# Design review of an antibody Fv against subtilisin inhibitor

The target was the subtilisin inhibitor of Streptomyces albogriseolus.

Target sequence: DAPSALYAPSALVLTVGKGVSATTAAPERAVTLTCAPGPSGTHPAAGSACADLAAVGGDLNALTRGEDVMCPMVYDPVLLTVDGVWQGKRVSYERVFSNECEMNAHGSSVFAF

Starting Fv: VH: QVQLQQWGAGLLKPSETLSLTCAVYGGSFTLYFWSWIRQPPGKGLEWIGEIFYVGVAFYNPSLKSRVTMSVDTSKNQFSLKVSSVTAADTAVYFCARKDVVSRGFDVWGKGTTVTVSS VL: QSVLTQPPSASGTPGQRVSISCSGSSSDIGGSYVWWYQQLPGTAPKLLIFYNNQRPSGVPDRFSGSKSGTSASLAISGLRSEDEADYYCAALDKSLDATVFGTGTKVTVL

Co-folded model of the target and the binder:
């Protein structure tokens, strides 16, 4: 009987694995990130990751690479996946980075796990 | 090993509400979507919907007006309700885990036979 | 609206290769990966193939999958009597935000 529309949860599972597509990649690790209610999960920087996601309204494609980060020019591709909900809406996302350094540099703290 | 155990009433009259529960043993509840899939006698599989542990559900649009899913994280359980049942809702109902790696239904319950009588 | 079309049956003798087609559209197979499920008589389905062509641990390599455009195919090489089952393809339909299954194919081993 309480209004159920007052709260829209945000909770994600992020995985990373070697490869260029889900048809070839095997995940190496996974973390959970819950932002609503409050930051929590196994993500090593849940607080800052939630703040960074909130700043872009949960739009994973709007996260950008840090301009100060230097990465080796090595092609060792990794596939990032993100699944769950953000403010009650489904999230199903995947992206390939040229190497893990580039993934960690991208998205501020969100992809650094 | 992860196992799913499901239960609920198997015989209903038209217009009643179907209610099924699925309990998750031997694994994490919070890493997965939890799904219901049904199979009418002699027919194929139909996805009903899925729910994440925070209580957000996604439903087959053809059923959405009559279906509600819920979770009870304290018991590692998720549930399905289908209101206003008719004979067309007669089926075996399976609960299943949707894995985040394969994004496929990699663990299934044994099924609950539901019959809607005349 | 969204259902993936499969032949209702397929058959072969032991040792033969059997292929099962799965036809969809740009909103499902065309924009998604394909999964395959095996359902032995009287049992729940079992994940057989994910991401078009990958096998879970424990699935024999005589099962293989492929996808091209809006269609997919499951092949069973070296057909064995225990392969007698119903087989279902599945995909995400982007327009419905829903999983859709194929109509199912009963494989009979002669």
């Amino acid at each position: 009987d309480a209004p159920s529309a007052l709260y829209a949860p945000s909770a994600l599972v992020l995985t990373v694995g070697k490869g260029v597509s889900a048809t070839t990649a095997a995940p190496e690790r996974a973390v959970t990130l819950t932002c609503a209610p409050g930051p929590s999960g196994t993500h090593p920087a849940a607080g800052s990751a939630c703040a960074d996601l909130a700043a872009v309204g949960g739009d994973l494609n709007a996260l950008t690479r840090g301009e100060d980060v230097m990465c080796p020019m090595v092609y060792d591709p990794v596939l990032l996946t993100v699944d769950g909900v953000w403010q009650g809406k489904r999230v199903s996302y995947e992206r390939v980075f040229s190497n893990e350094c580039e993934m960690n540099a991208h998205g501020s703290s969100v992809f650094a796990f | 090993q992860v196992q799913l155990q499901q239960w609920g009433a198997g015989l209903l009259k038209p217009s009643e509400t179907l209610s099924l529960t699925c309990a998750v043993y031997g694994g994490s509840f919070t890493l997965y979507f939890w799904s219901w899939i049904r199979q009418p006698p002699g027919k194929g599989l139909e996805w009903i919907g899925e729910i994440f542990y925070v209580g957000v559900a996604f439903y087959n649009p053809s059923l959405k007006s009559r279906v509600t899913m819920s979770v009870d994280t304290s018991k590692n359980q998720f549930s399905l309700k289908v209101s206003s049942v008719t004979a067309a809702d007669t089926a075996v109902y399976f609960c299943a885990r949707k894995d985040v790696v394969s994004r496929g239904f990699d663990v299934w319950g044994k099924g609950t036979t539901v019959t809607v009588s005349s | 609206q969204s259902v993936l079309t499969q032949p209702p049956s397929a058959s072969g003798t032991p040792g033969q290769r059997v292929s099962i087609s799965c036809s969809g559209s740009s909103s499902d197979i065309g924009g998604s990966y394909v999964w395959w499920y095996q359902q032995l008589p009287g049992t729940a389905p079992k994940l057989l193939i994910f991401y078009n062509n990958q096998r879970p641990s424990g699935v024999p390599d005589r099962f293989s999958g492929s996808k091209s455009g809006t269609s997919a195919s499951l092949a069973i090489s070296g057909l064995r009597s225990e392969d007698e089952a119903d087989y279902y393809c599945a995909a995400l339909d982007k327009s419905l935000d829903a999983t859709v299954f194929g109509t199912g194919t009963k494989v009979t081993v002669l």

The site covered a set of β-strands and their adjoining loops. It combined small nonpolar residues, such as Pro9, Ala11, Val13 and Val85, with the charged Asp83, Arg90 and Glu94.

Binder residues are marked VH or VL, and unmarked residues belong to the target. Numbering runs sequentially along each chain, not by an antibody scheme. All structures and binding outcomes were computer predictions, not measurements.

## 1. VL Asp97

Predicted binding dropped when the starting Fv was given VL aspartate 97 to tyrosine. The aspartate had formed a salt bridge with Arg90. Tyrosine still lay against that arginine but could not balance its charge, which probably explained the loss, although the pose also shifted. The starting design remained the running best.

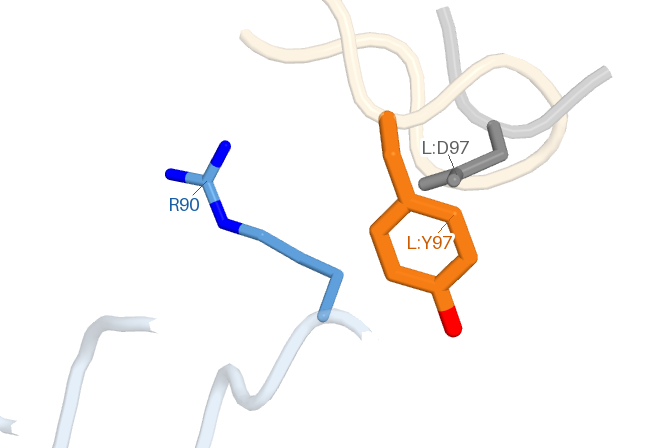
VL aspartate 97 to tyrosine beside Arg90, with the old side chain in gray, the new one in orange and the target in blue. In every panel, a dashed line is a polar contact in that particular model; the text goes by what most predictions agree on, which may be fewer bonds.

## 2. VH Lys98 and VL Tyr51

VH lysine 98 to phenylalanine, with VL tyrosine 51 to histidine, left the Fv binding more tightly in the prediction. The lysine had held a positive charge near Arg90, whereas the neutral phenylalanine only grazed it. The histidine gave up the tyrosine's packing on Ala22 and Thr23. Relief of repulsion was a plausible cause, but neither mutation was tested alone. Both were carried forward.

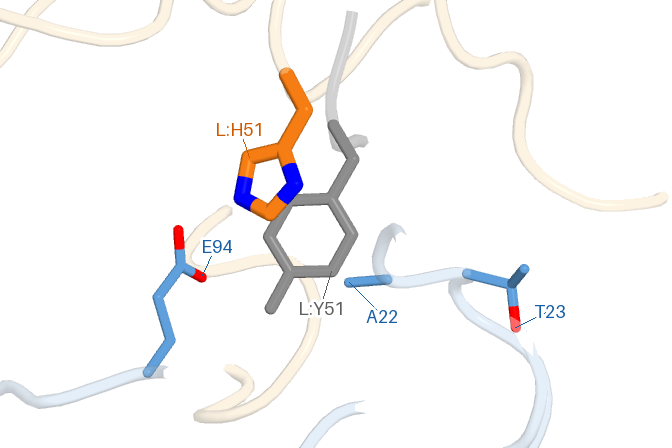
VL tyrosine 51 to histidine, with Ala22, Thr23 and Glu94.

## 3. VH Val54 and VH Val101

Adding VH valine 54 to isoleucine and VH valine 101 to serine was predicted to make binding much weaker. VH Ile54 kept contact with Ala11 but lost Pro9. VH Val101 had rested on Thr15, Ala22 and Pro27, while the smaller, polar serine made only glancing contacts. Lost nonpolar packing at either position could have been responsible, and the pair was dropped.

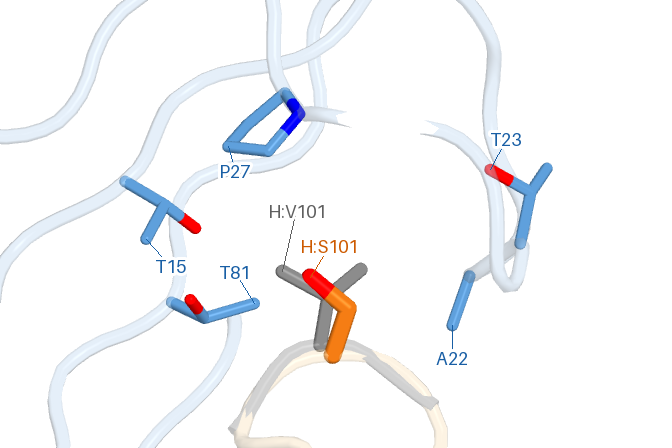
VH valine 101 to serine, with Thr15, Ala22, Thr23 and Pro27.

## 4. VH Phe58 and VH Arg103

With VH phenylalanine 58 to threonine and VH arginine 103 to phenylalanine, the Fv was expected to bind far less tightly. No reliable pose emerged, so only the old contacts could be interpreted. VH Phe58 had covered Val85, Lys89 and Arg90. VH Arg103 had formed salt bridges with Asp83 and Glu94 and hydrogen bonds to Ser92 and the Tyr93 backbone, none of which a phenyl ring can supply. The mutant was discarded.

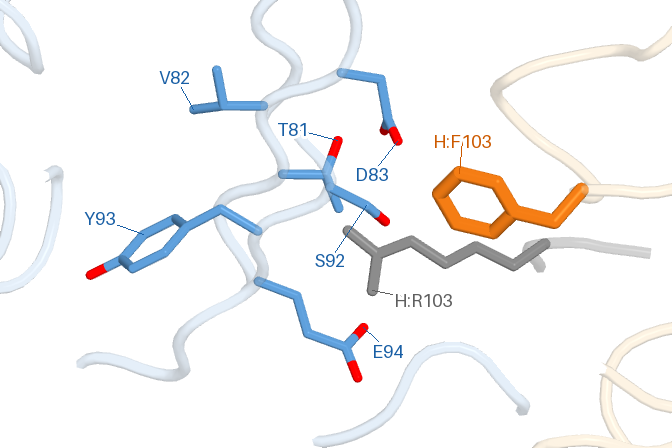
VH arginine 103 to phenylalanine, with Asp83, Ser92, Tyr93 and Glu94.

## 5. VH Phe105 and VL Tyr33

Much weaker binding was computed for VH phenylalanine 105 to methionine with VL tyrosine 33 to serine. Serine preserved the hydrogen bond to Glu94 but lost the ring's packing against it. VH position 105 had no stable target contact before or after, so any effect there was presumably indirect, perhaps through the shape of CDR-H3. Neither mutation was kept.

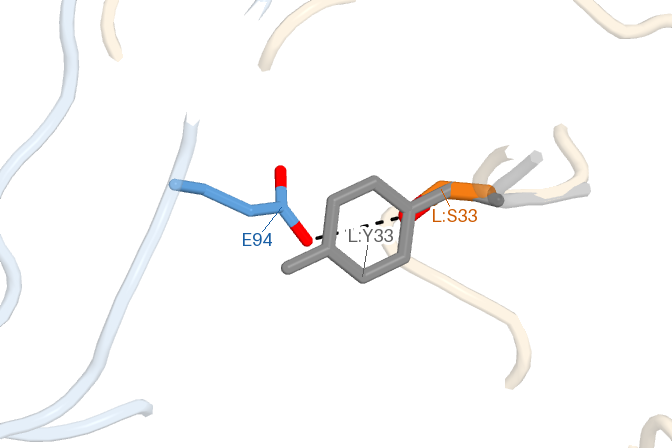
VL tyrosine 33 to serine beside Glu94, with the old binder laid onto the new pose.

## 6. VH Leu31 and VL Tyr33

Next to the running best, the mutant with VH leucine 31 to phenylalanine and VL tyrosine 33 to phenylalanine was predicted to bind better. VH Leu31 had touched Val13 and Ala30, and the new ring spread across Leu12, Val13 and Thr32. VL Phe33 lost the hydrogen bond to Glu94 but lay against both it and Leu79. The pose shifted, and VL Lys94 gained a salt bridge with Glu94.

Read alongside mutant 5, this suggested that the ring at VL position 33 mattered more than its hydroxyl. Both mutations joined the running best.

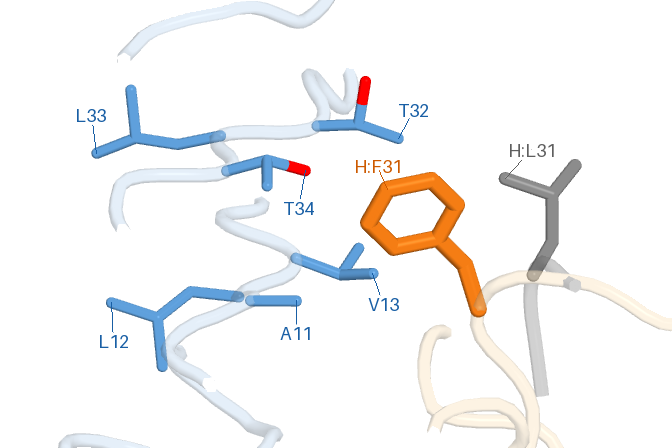
VH leucine 31 to phenylalanine near Leu12, Val13 and Thr32, with the old binder laid onto the new pose.

## 7. VH Phe31 and VL Ser32

Given VH phenylalanine 31 to serine and VL serine 32 to lysine, modelled binding dropped. VH Ser31 scarcely reached Val13 and Thr32. VL Lys32 gained a salt bridge to Glu94, but the pose moved and VL Lys94 lost its own. The mutant apparently traded one ion pair for another while surrendering aromatic packing, and was set aside.

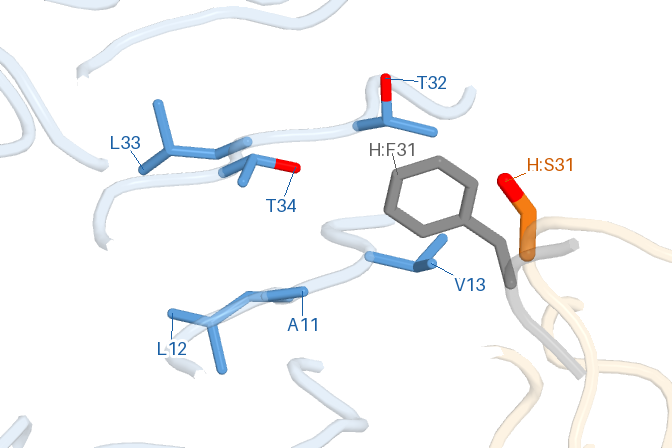
VH phenylalanine 31 to serine, with Leu12, Val13 and Thr32.

## 8. VH Phe31

VH phenylalanine 31 to tryptophan probably left the Fv binding slightly more tightly, according to the prediction. The indole retained Leu12, Val13 and Thr32 and also reached Ala11. This single mutation suggested that a broader flat ring suited the strand surface. It was carried forward.

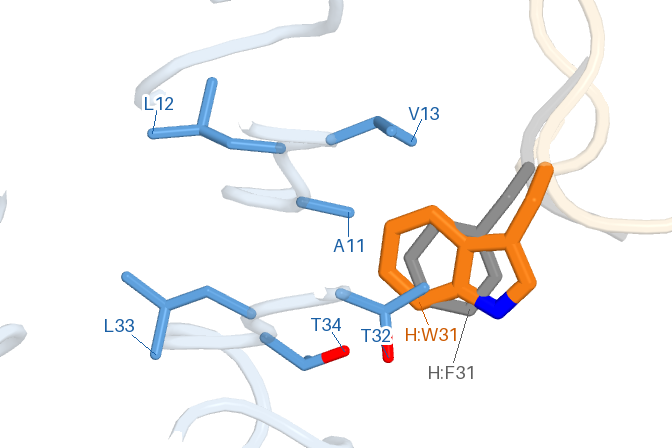
VH phenylalanine 31 to tryptophan, with Ala11, Leu12, Val13 and Thr32.

## 9. VH Trp31 and VL Pro56

Adding VH tryptophan 31 to methionine and VL proline 56 to glutamine was expected to weaken binding. Methionine held Val13 and Thr32 but lost Ala11 and Leu12, consistent with a slim, flexible chain covering less than a ring. VL position 56 made no lasting contact in either form, though an indirect effect remained possible. The running best stood.

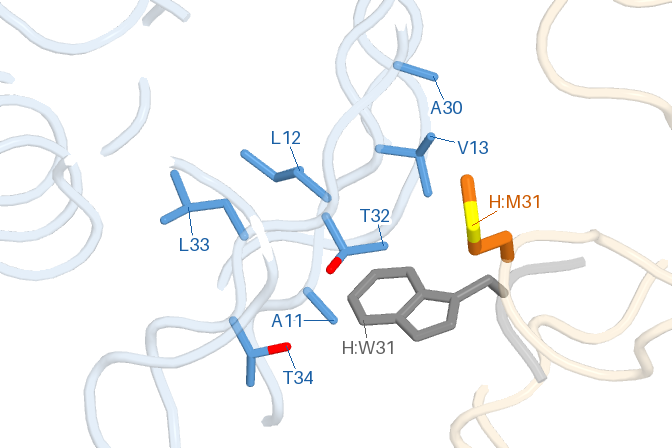
VH tryptophan 31 to methionine, with Ala11, Leu12, Val13 and Thr32.

## 10. VH Trp31 and VH Tyr53

With VH tryptophan 31 to leucine and VH tyrosine 53 to histidine, the Fv was expected to bind less tightly. Leucine merely brushed Val13 and Thr32, and histidine lost the tyrosine's faint contact with Ala11. Removing the indole was the larger change in packing and so the likelier cause. Neither mutation was retained.

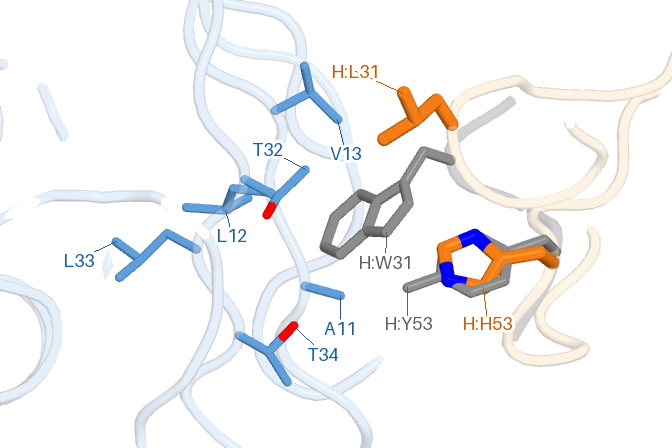
VH tryptophan 31 to leucine and VH tyrosine 53 to histidine, with Ala11, Val13 and Thr32.

## 11. VH Trp31 and VL Leu92

Far weaker binding was computed for VH tryptophan 31 to leucine with VL leucine 92 to aspartate. VH Leu31 kept only Val13, and VL Asp92 lost a marginal contact with Ser92. The fall exceeded that of mutant 10, which shared VH Leu31, hinting at a cost for placing a carboxylate at the edge of the interface. The mutant was rejected.

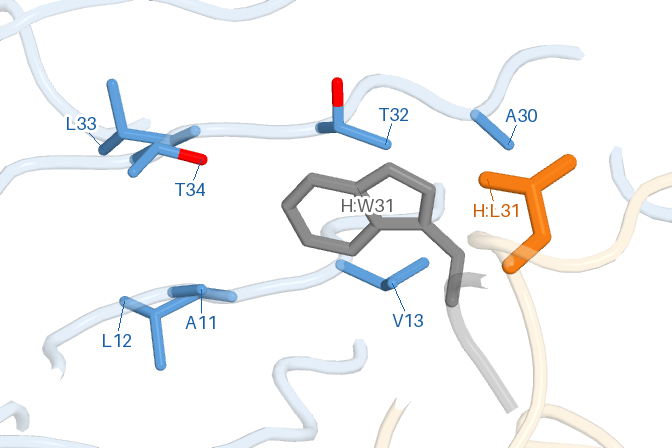
VH tryptophan 31 to leucine, with Ala11, Leu12, Val13 and Thr32.

## 12. VH Phe52 and VH Val54

Next to the running best, the mutant with VH phenylalanine 52 to tyrosine and VH valine 54 to methionine was predicted to bind about equally well. Tyrosine kept Ala11, Gly84 and Val85 and added a hydrogen bond to the Ala11 backbone. Methionine reached Pro3 and Ala11 as well as Pro9. However, VH Val56 lost Val85 and Gly88, possibly cancelling those gains. The pair was not adopted.

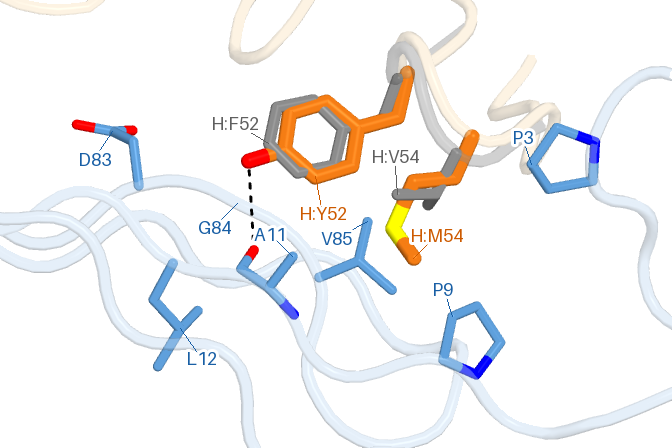
VH phenylalanine 52 to tyrosine and VH valine 54 to methionine, with Pro3, Pro9, Ala11 and Val85.

## 13. VH Trp31 and VH Phe98

Given VH tryptophan 31 to phenylalanine and VH phenylalanine 98 to aspartate, predicted binding stayed roughly level. VH Phe31 lost Ala11, and VH position 98 exchanged packing on Asp83 for a light contact with Arg90. Tolerance of aspartate supported the idea that avoiding a positive charge there mattered more than having a ring. The running best was unchanged.

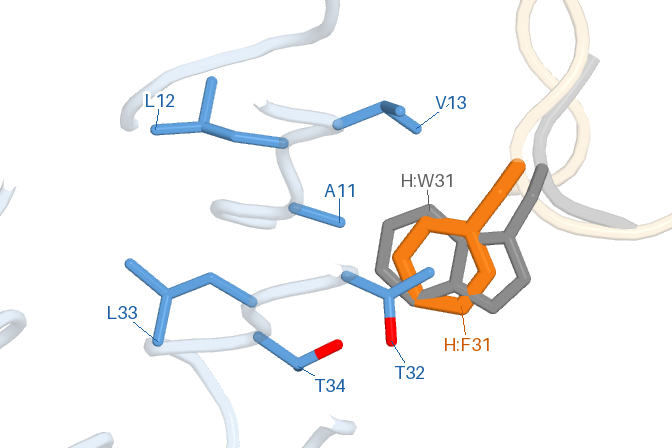
VH tryptophan 31 to phenylalanine, with Ala11, Leu12, Val13 and Thr32.

## 14. VH Thr30 and VH Trp31

VH threonine 30 to serine, with VH tryptophan 31 to phenylalanine, left the modelled Fv binding less tightly. VH Phe31 again lost Ala11, a swap that had made only a slight difference in mutant 8. Neither residue at VH position 30 held a stable target contact, so direct contacts did not fully explain the result. Both mutations were dropped.

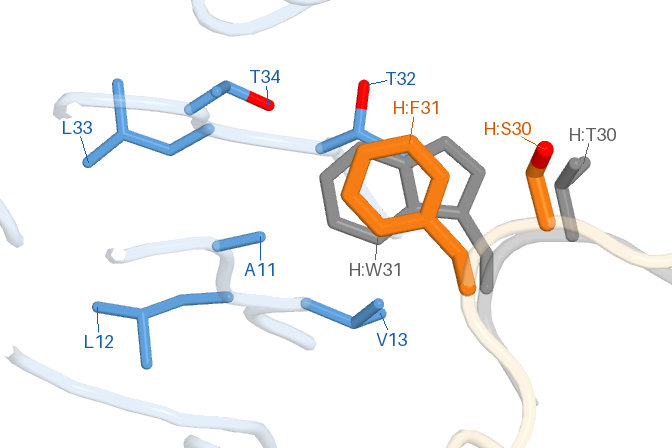
VH tryptophan 31 to phenylalanine and VH threonine 30 to serine, with Ala11, Val13 and Thr32.

## 15. VH Glu50 and VH Val56

Adding VH glutamate 50 to glutamine and VH valine 56 to tryptophan was predicted to make binding weaker. Neutral glutamine lost the salt bridge to Arg90. Tryptophan left Val85 but added Pro3, Tyr7, Ala8 and a hydrogen bond to the Gly88 backbone. As in mutant 1, removing an acidic partner of Arg90 appeared costly, here despite a wider contact area nearby. The pair was not kept.

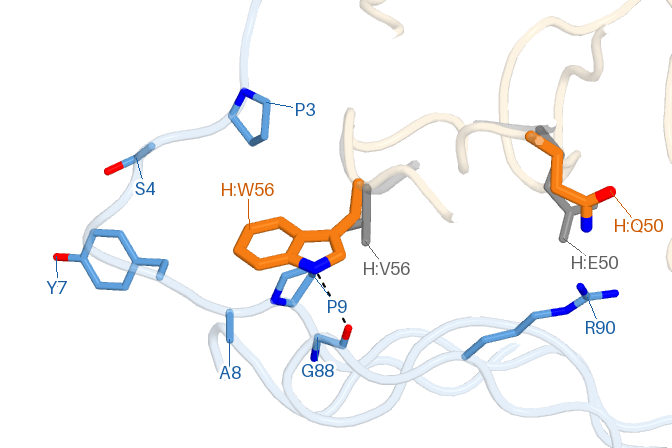
VH valine 56 to tryptophan and VH glutamate 50 to glutamine, with Tyr7, Pro9, Gly88 and Arg90.

## 16. VH Trp31 and VL Phe50

With VH tryptophan 31 to isoleucine and VL phenylalanine 50 to threonine, the Fv was expected to bind much less tightly. The pose shifted, and the branched isoleucine retained only Val13. VL Phe50, a framework residue, had just skimmed Thr24, and threonine lost even that. The ring might also have supported nearby loops. The mutant was discarded.

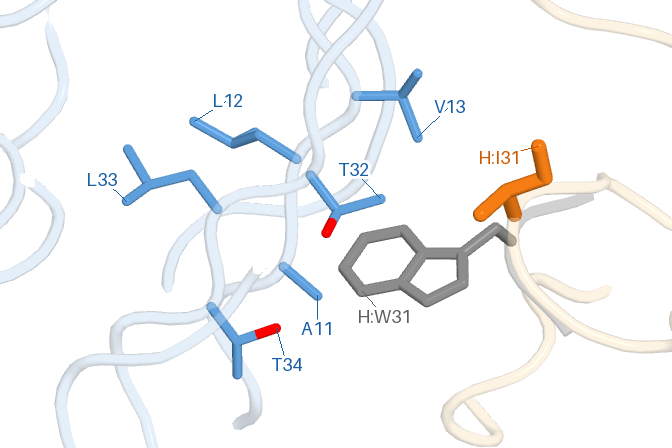
VH tryptophan 31 to isoleucine, with Ala11, Leu12, Val13 and Thr32.

## 17. VL Gly31 and VL His51

Weaker binding was computed for VL glycine 31 to lysine with VL histidine 51 to leucine. Like the glycine, lysine hardly touched Glu94 and formed no salt bridge. Leucine replaced a faint Leu79 contact with packing and a backbone hydrogen bond at Thr24. These contacts did not explain the decline, though elsewhere VH Phe58 lost Gly88 and VH Phe98 lost Asp83. Neither mutation was kept.

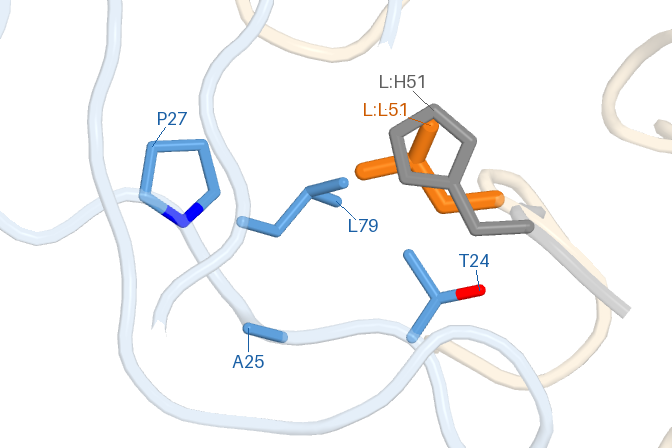
VL histidine 51 to leucine, with Thr24, Ala25, Pro27 and Leu79.

## The final design

Mutant 8 was the best overall, with a confidently modelled interface and far better predicted binding than the start. It carried VH leucine 31 to tryptophan, VH lysine 98 to phenylalanine, VL tyrosine 33 to phenylalanine and VL tyrosine 51 to histidine.

Final Fv: VH: QVQLQQWGAGLLKPSETLSLTCAVYGGSFTWYFWSWIRQPPGKGLEWIGEIFYVGVAFYNPSLKSRVTMSVDTSKNQFSLKVSSVTAADTAVYFCARFDVVSRGFDVWGKGTTVTVSS VL: QSVLTQPPSASGTPGQRVSISCSGSSSDIGGSFVWWYQQLPGTAPKLLIFHNNQRPSGVPDRFSGSKSGTSASLAISGLRSEDEADYYCAALDKSLDATVFGTGTKVTVL

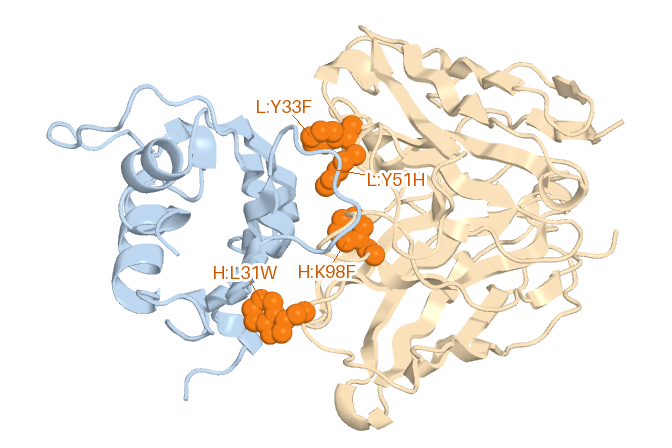
The final complex, with the target in pale blue, the Fv in pale orange and the side chains that differ from the start as orange spheres.

## What the target wanted from a binder

The predictions favored a broad aromatic at VH position 31, over Ala11, Leu12, Val13 and Thr32, with tryptophan slightly ahead of phenylalanine. They also favored a ring at VL position 33, against Leu79 and Glu94. Aromatics at VH positions 52 and 58 and valines at VH positions 54, 56 and 101 supplied further packing.

Among the charges, the favored arrangement put VH Arg103 against Asp83 and Glu94, kept the acids VH Glu50 and VL Asp97, and left VH position 98 neutral or acidic near Arg90.

The changes to avoid appeared to be a positive charge beside Arg90, loss of its acidic partners or of VH Arg103, nonaromatic residues at VH position 31, and small polar replacements for packing residues. Extra contacts at the rim did not reliably improve predicted binding. Only VL aspartate 97 to tyrosine and VH phenylalanine 31 to tryptophan were tested alone, so the other preferences were inferred from paired mutations.